Q: What are the target and the starting design, and how do they sit together?

A: The target is a putative RNA methylase from Peptostreptococcaceae, possibly just one domain: MITNINSKDNEKLKYTRALLKSKNRNKESKFIIEGYRIVMLALECMANLDYVFINEEFENKKEHVKLLEDLDKKNTKIYKTTNKNFKELVDTENTQGIIGVVSFKKKN

The binder is a 91-residue helical miniprotein: MSLEEVIEQLEEDLSSESKSTVMILLMNVENSTASLRETLERVKEKARRYLGDDPEMDRALQEFIDEHGDGSVSDVEFLSFMLDAVKKKEQ

Predicted structure:
Amino acid sequence: MITNINSKDNEKLKYTRALLKSKNRNKESKFIIEGYRIVMLALECMANLDYVFINEEFENKKEHVKLLEDLDKKNTKIYKTTNKNFKELVDTENTQGIIGVVSFKKKN
Amino acid sequence: MSLEEVIEQLEEDLSSESKSTVMILLMNVENSTASLRETLERVKEKARRYLGDDPEMDRALQEFIDEHGDGSVSDVEFLSFMLDAVKKKEQ
């Protein structure tokens, strides 16, 4: 199931933008993965994938249907947002239109 | 070196894609129900696919598997090893 988030002030979008700062990633014990292949790897490795954000271009490509189905089968939350909002979550101009937020357990 | 220090070093020394890959491979080690040896063999194949085919890294990974596969490996040991191996490949 895909949830649309279009407001730049949405709490999930703001939280995810905050994770662009390493201080917040360390505080929350999370990291961001970007791209189709790396999200597939996360599923293969049973990573603690909290949710993904996609843009409209990602959802509209037929070759991505399998990945979206696999994410849904794992009950991974899928948020879709505008291209403008999505661009604020990534560092690259040639984004593939998907990022994931992964939780990492802290150990000493 | 603490786990937090190794993760910080990964962020400083590796590309974002390589760091993400290494962190996800650690989760495979943590979450697999297979033997450690079998899990590390799968990690070696995934490293080849996602970090690139590099004979020196393959050999280093095989040595790591031979050293640890019948015992245990900590998160810090695995990450420290992978940091070192990936840095050499990216030079």

Its second helix lies across a hydrophobic target patch including Phe31, Ile33, Leu41 and Cys45, flanked by its first and third helices. All structures and binding effects here come from computation rather than measurement.

Q: Binder Ser20 packs against target Ile38, Met27 against Phe31, Ala47, Val102 and Phe104, and Asn31 hydrogen-bonds to Met46's backbone. What about serine 20 to tryptophan, methionine 27 to phenylalanine and asparagine 31 to isoleucine?

A: Predicted binding is greatly reduced, with no reliable pose. The rings may crowd the interface, and isoleucine's side chain cannot hydrogen-bond.

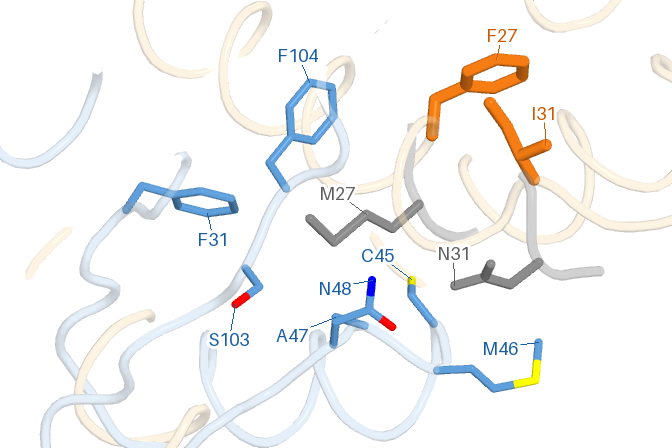
Phe27 and Ile31 overlaid on the earlier pose near target Phe31 and Met46, with old side chains gray, new ones orange and the target blue. Dashes in these pictures mark polar contacts in a single prediction; a bond that most other predictions lack is treated as absent in the text.

Q: Asn28 touches target Cys45, and Glu30 pairs with Lys107. What of asparagine 28 to tyrosine and glutamate 30 to asparagine, with serine 20 to threonine?

A: Predicted binding is essentially unchanged. Thr20 meets target Phe31 and Ile33, and Tyr28 adds Met46, perhaps offsetting the lost salt bridge.

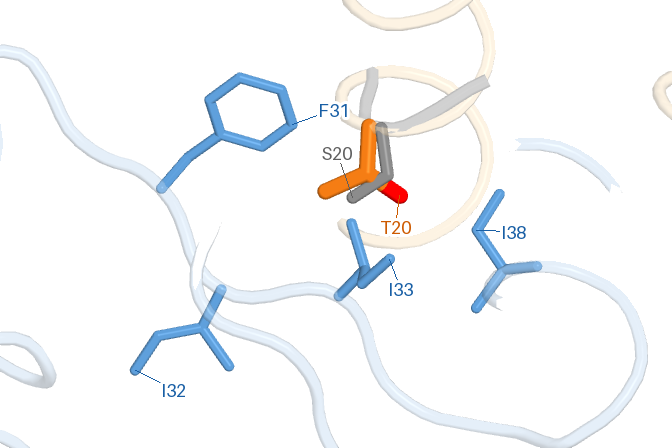
Serine 20 to threonine, near target Phe31 and Ile33.

Q: Glu4 pairs with target Lys106, Leu25 grazes Cys45, and Tyr50 rests on Arg37 and Leu41. How do glutamate 4 to histidine, leucine 25 to tyrosine and tyrosine 50 to glutamine fare?

A: Predicted binding falls sharply. Without a dependable pose, the cause is unclear.

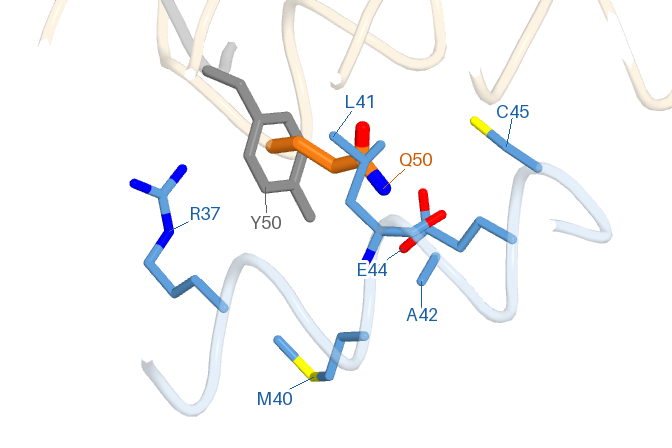
Tyrosine 50 to glutamine, overlaid on the earlier pose near target Arg37 and Leu41.

Q: Glu11 pairs with target Arg25, Lys19 sits near that same positive charge, and Ser32 brushes Met46. What about glutamate 11 to glutamine, lysine 19 to tryptophan and serine 32 to isoleucine?

A: This step greatly reduces predicted binding. Trp19 reaches target Phe31, Ile32 makes no lasting contact, and Gln11 only hydrogen-bonds to Arg25, so the lost charge may matter.

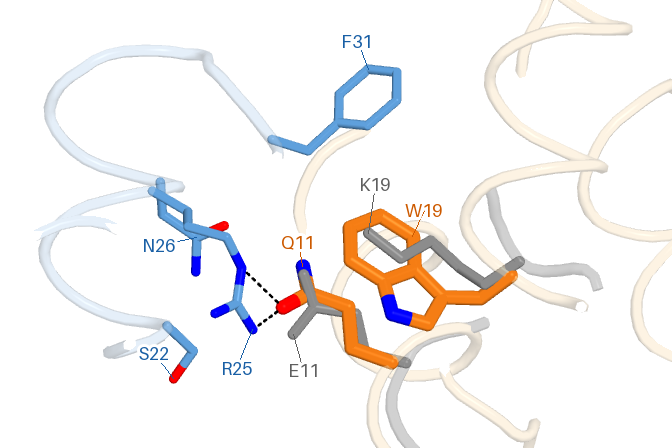
Gln11 and Trp19, near target Arg25 and Phe31.

Q: And glutamate 11 to tryptophan, serine 20 to glutamate and glutamate 30 to arginine, at the contacts with target Arg25, Ile38 and Lys107?

A: Predicted binding drops steeply, and no trustworthy pose emerges. Losing two salt-bridging glutamates and placing a charge beside hydrophobic residues could both hurt.

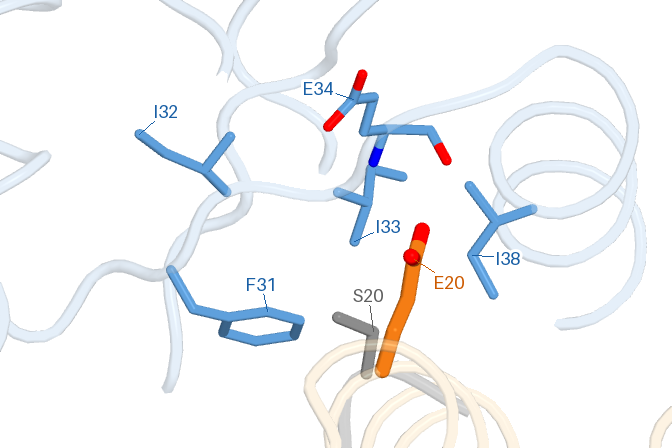
Serine 20 to glutamate, overlaid on the earlier pose near target Ile33 and Ile38.

Q: Lys46 lies against target Leu41 and Cys45. What of lysine 46 to isoleucine, with methionine 27 to lysine and asparagine 31 to serine?

A: Predicted binding is much reduced. Ile46 keeps only Leu41, and Ser31 loses the backbone bond. Lys27 bonds to target Ser103's backbone, but probably pays for bringing charge among hydrophobic neighbors.

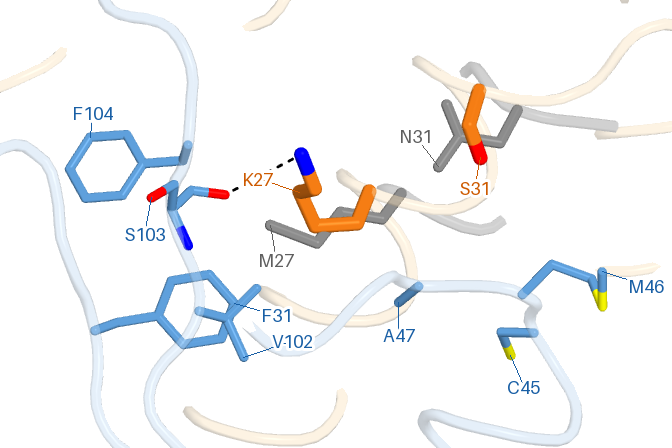
Lys27 and Ser31, near target Phe31, Met46 and Ser103.

Q: Leu3 touches target Phe104, Lys106 and Lys107. How about leucine 3 to phenylalanine, lysine 46 to tryptophan and tyrosine 50 to valine?

A: Predicted binding is reduced. Trp46 bonds to target Glu44, but Phe3 loses Lys106 and Val50 loses Arg37. Binder Ile24 also leaves Phe31, suggesting disturbed central packing.

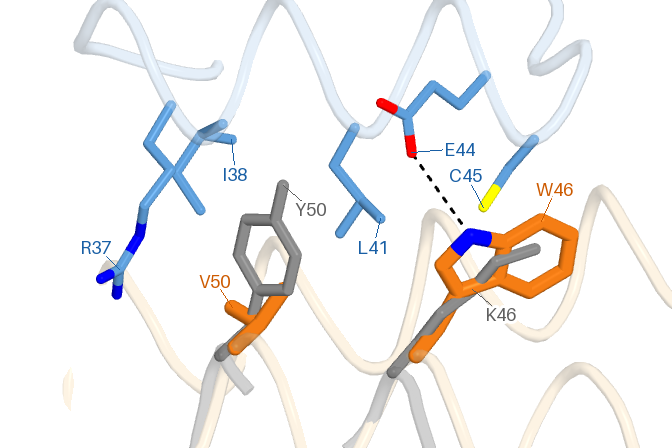
Trp46 and Val50, near target Leu41 and Glu44.

Q: Met23 packs against target Phe31 and Phe104. What follows from methionine 23 to arginine, glutamate 4 to aspartate and serine 20 to glutamine?

A: Predicted binding is improved, making this the best design so far. Arg23 and Asp4 keep their predecessors' contacts. Gln20 adds target Ile33 and a hydrogen bond to Glu34's backbone, plausibly through its longer reach, though no replacement is isolated.

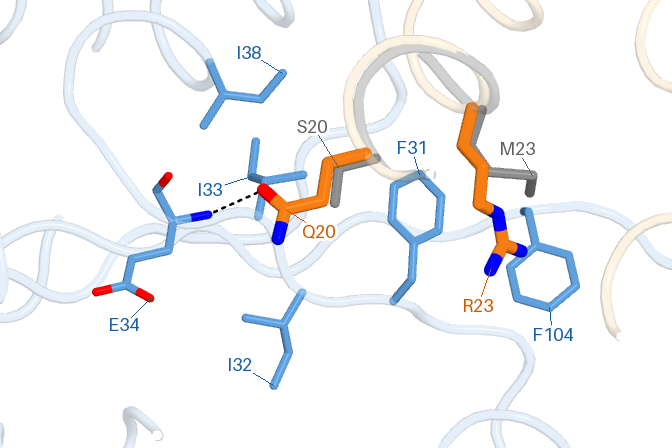
Gln20 and Arg23, near target Phe31, Ile33 and Glu34.

Q: In that design, Lys19 has no stable partner, Thr21 touches target Leu41, and Asn28 touches Cys45. What about lysine 19 to tyrosine, threonine 21 to isoleucine and asparagine 28 to leucine?

A: Predicted binding improves, and these carry forward too, into the best design so far. Ile21 spans target Ile38 and Leu41, Leu28 keeps Cys45, and Tyr19 has no steady partner. Nonpolar side chains likely suit this patch better. Binder Lys46 also gains a salt bridge to Glu44.

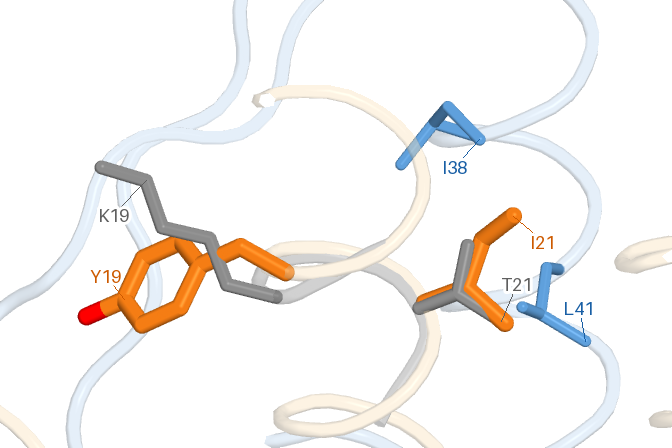
Ile21 and Tyr19, with target Ile38 and Leu41.

Q: Arg23 rests on target Phe31, while Ile24 nestles among Phe31, Ile33, Leu41, Ala42 and Cys45. What of arginine 23 to glutamine, isoleucine 24 to aspartate and leucine 25 to phenylalanine?

A: Predicted binding is greatly reduced, with no credible pose. Burying aspartate in a hydrophobic pocket is a likely cost.

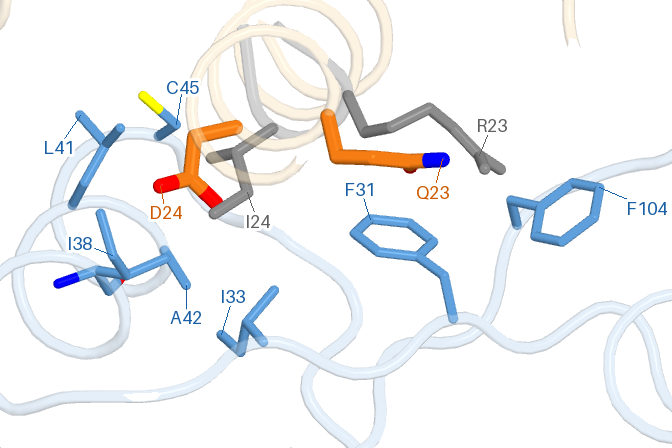
Asp24 and Gln23, overlaid on the earlier pose near target Phe31 and Leu41.

Q: Tyr50 now also hydrogen-bonds to target Arg37 and Glu44. How do tyrosine 50 to glutamate, isoleucine 21 to glutamine and isoleucine 24 to tryptophan fare?

A: Predicted binding falls heavily, and the pose is uncertain. Tryptophan may be too large for Ile24's pocket.

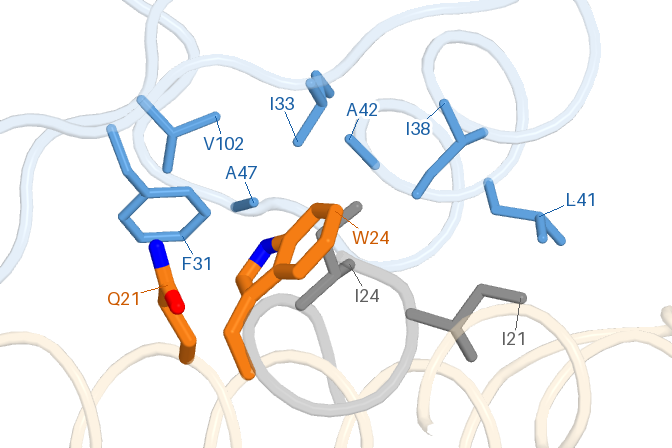
Trp24 and Gln21, near target Ile33, Ile38 and Leu41.

Q: Asp75 grazes target Lys107. What about aspartate 75 to serine, serine 32 to proline and tyrosine 50 to arginine?

A: The step reduces predicted binding. Ser75 and Pro32 make no lasting contact. Arg50 pairs with target Glu44 but may repel Arg37, which loses its salt bridge to binder Glu17. Asn31's backbone bond also disappears.

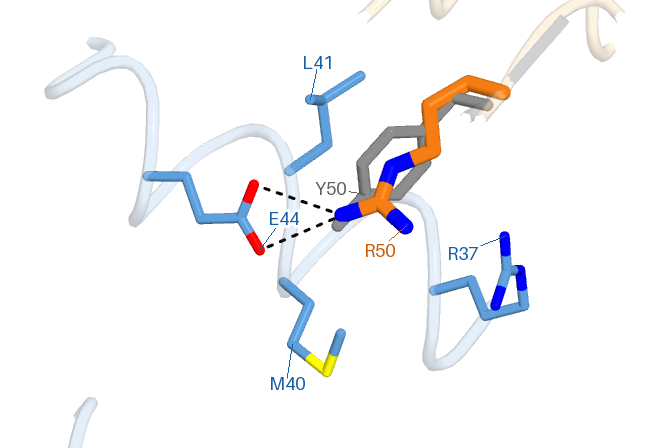
Tyrosine 50 to arginine, near target Arg37 and Glu44.

Q: Met27 now touches target Phe31, Ala47, Asn48 and Val102. What of methionine 27 to glutamate, arginine 23 to isoleucine and leucine 25 to tyrosine?

A: Predicted binding is sharply reduced. Ile23 keeps target Phe31 and Tyr25 reaches Leu41, but Glu27 retains only Ala47 while adding Phe104. Either charge seems ill-suited to position 27.

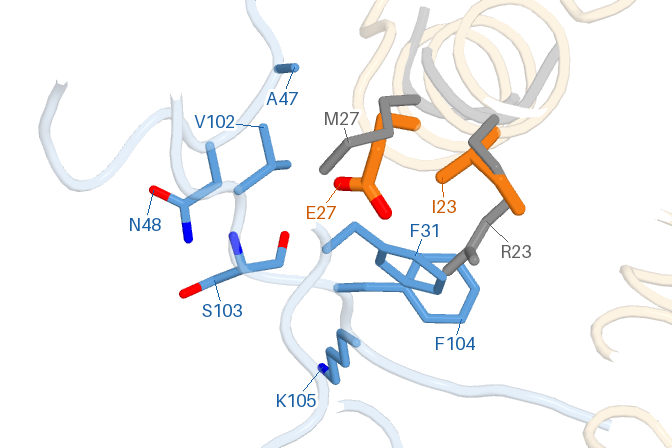
Glu27 and Ile23, near target Phe31, Ala47 and Phe104.

Q: Glu17 pairs with target Arg37 and touches Ile38. How about glutamate 17 to glutamine, isoleucine 21 to alanine and tyrosine 50 to asparagine?

A: Predicted binding is about the same. Gln17 disengages, Ala21 only skims the target, and Asn50 keeps just Leu41. Binder Gln20 and Ile24 gain packing, which may compensate.

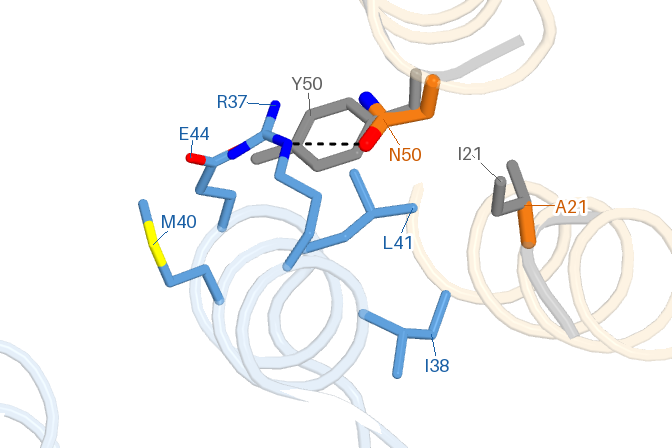
Asn50 and Ala21, near target Arg37, Ile38 and Leu41.

Q: And glutamate 17 to lysine, methionine 27 to leucine and tyrosine 50 to glutamate?

A: Predicted binding is effectively unchanged. Lys17 merely brushes target Ile38, but Glu50 takes over the Arg37 salt bridge. Leu27 keeps Phe31 and Ala47, probably preserving enough hydrophobic packing.

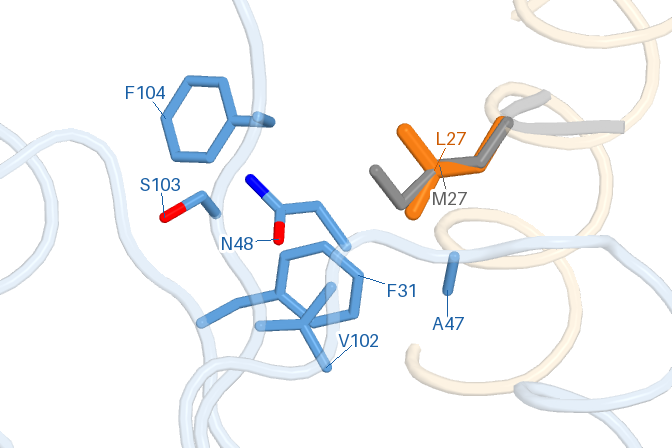
Methionine 27 to leucine, near target Phe31 and Ala47.

Q: Glu11 still pairs with target Arg25. What about glutamate 11 to alanine, arginine 23 to glutamine and isoleucine 24 to phenylalanine?

A: Predicted binding is greatly reduced. Ala11 and Gln23 lose their partners. Phe24 touches more of the target, but binder Gln20 loses its backbone bond, suggesting the ring displaces its neighbors.

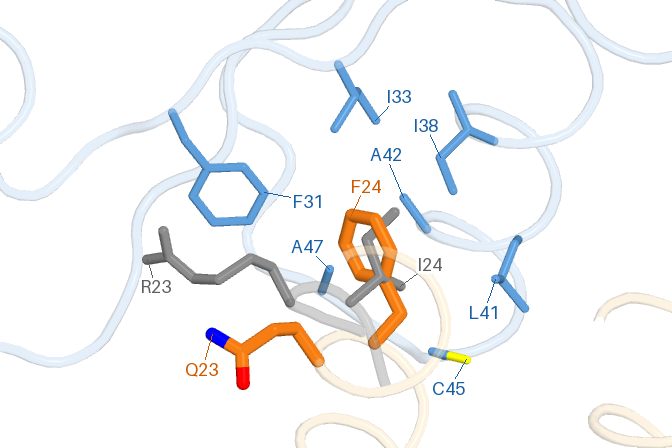
Phe24 and Gln23, near target Phe31, Ile33 and Leu41.

Q: What of glutamate 11 to alanine with arginine 23 to lysine and aspartate 75 to glutamate?

A: Predicted binding is reduced. Lys23 keeps target Phe31, while Ala11 and Glu75 lack steady contacts. The missing Arg25 salt bridge is the clearest suspect.

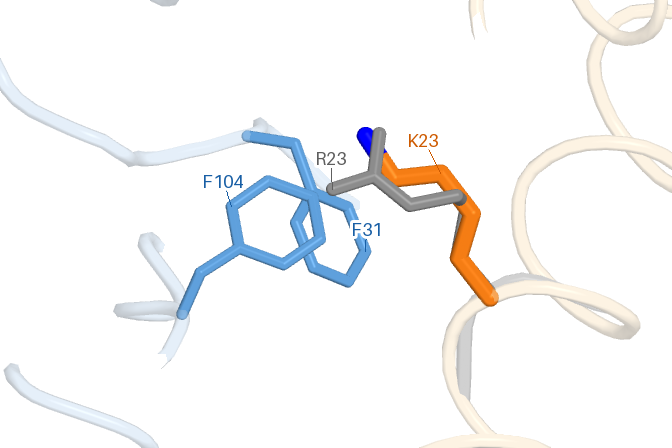
Arginine 23 to lysine, near target Phe31 and Phe104.

Q: Asn31 still bonds to target Met46's backbone. How do asparagine 31 to threonine, glutamate 11 to tyrosine and arginine 23 to phenylalanine fare?

A: Predicted binding drops substantially. Thr31 bonds to target Cys45's backbone instead, Phe23 keeps Phe31, and Tyr11 packs against and hydrogen-bonds to Arg25. Neutral contacts may be poor substitutes for the charge pair.

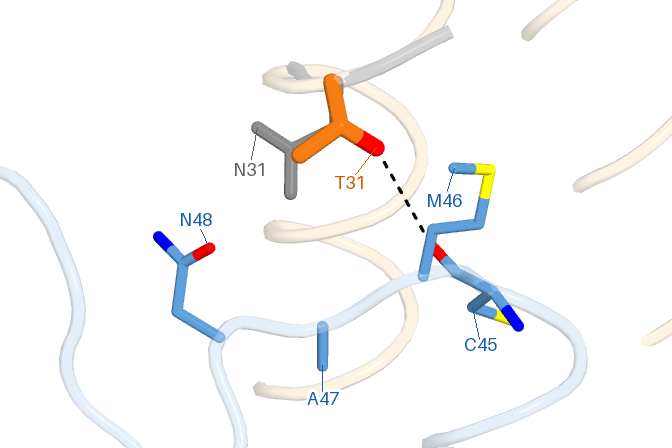
Asparagine 31 to threonine, near target Cys45 and Met46.

Q: Which design is best overall?

A: The one carrying Asp4, Tyr19, Gln20, Ile21, Arg23 and Leu28, with a confidently modelled interface and predicted binding greatly improved over the start: MSLDEVIEQLEEDLSSESYQIVRILLMLVENSTASLRETLERVKEKARRYLGDDPEMDRALQEFIDEHGDGSVSDVEFLSFMLDAVKKKEQ

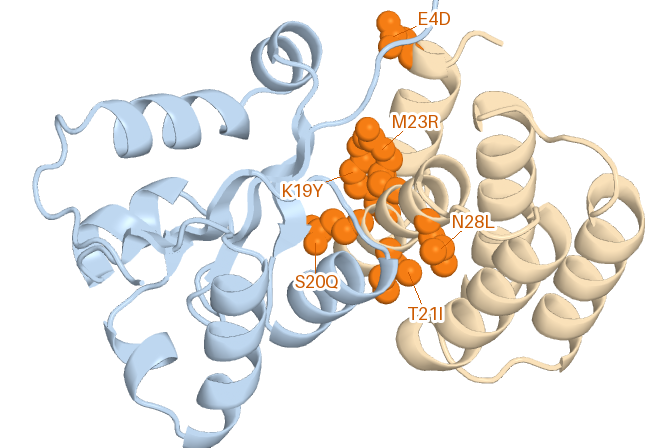
The final complex, target pale blue and binder pale orange, with changed side chains as orange spheres.

Q: What does this target want from a binder?

A: The predictions favor medium-sized hydrophobic side chains at the center: Ile24 in the pocket by target Phe31 and Leu41, and methionine or leucine at 27, supported by Ile21 and Leu28. Around them, they favor Glu11 pairing with target Arg25, Arg23 against Phe31, Lys46 beside Glu44, and Gln20 and Asn31 bonding to the target's backbone. Positions 17, 21 and 50 allow some variation. Because replacements came in groups, the cautions are inferences: avoid charges or large rings at 24 and 27, removing the charge at 11, and arginine at 50 beside target Arg37.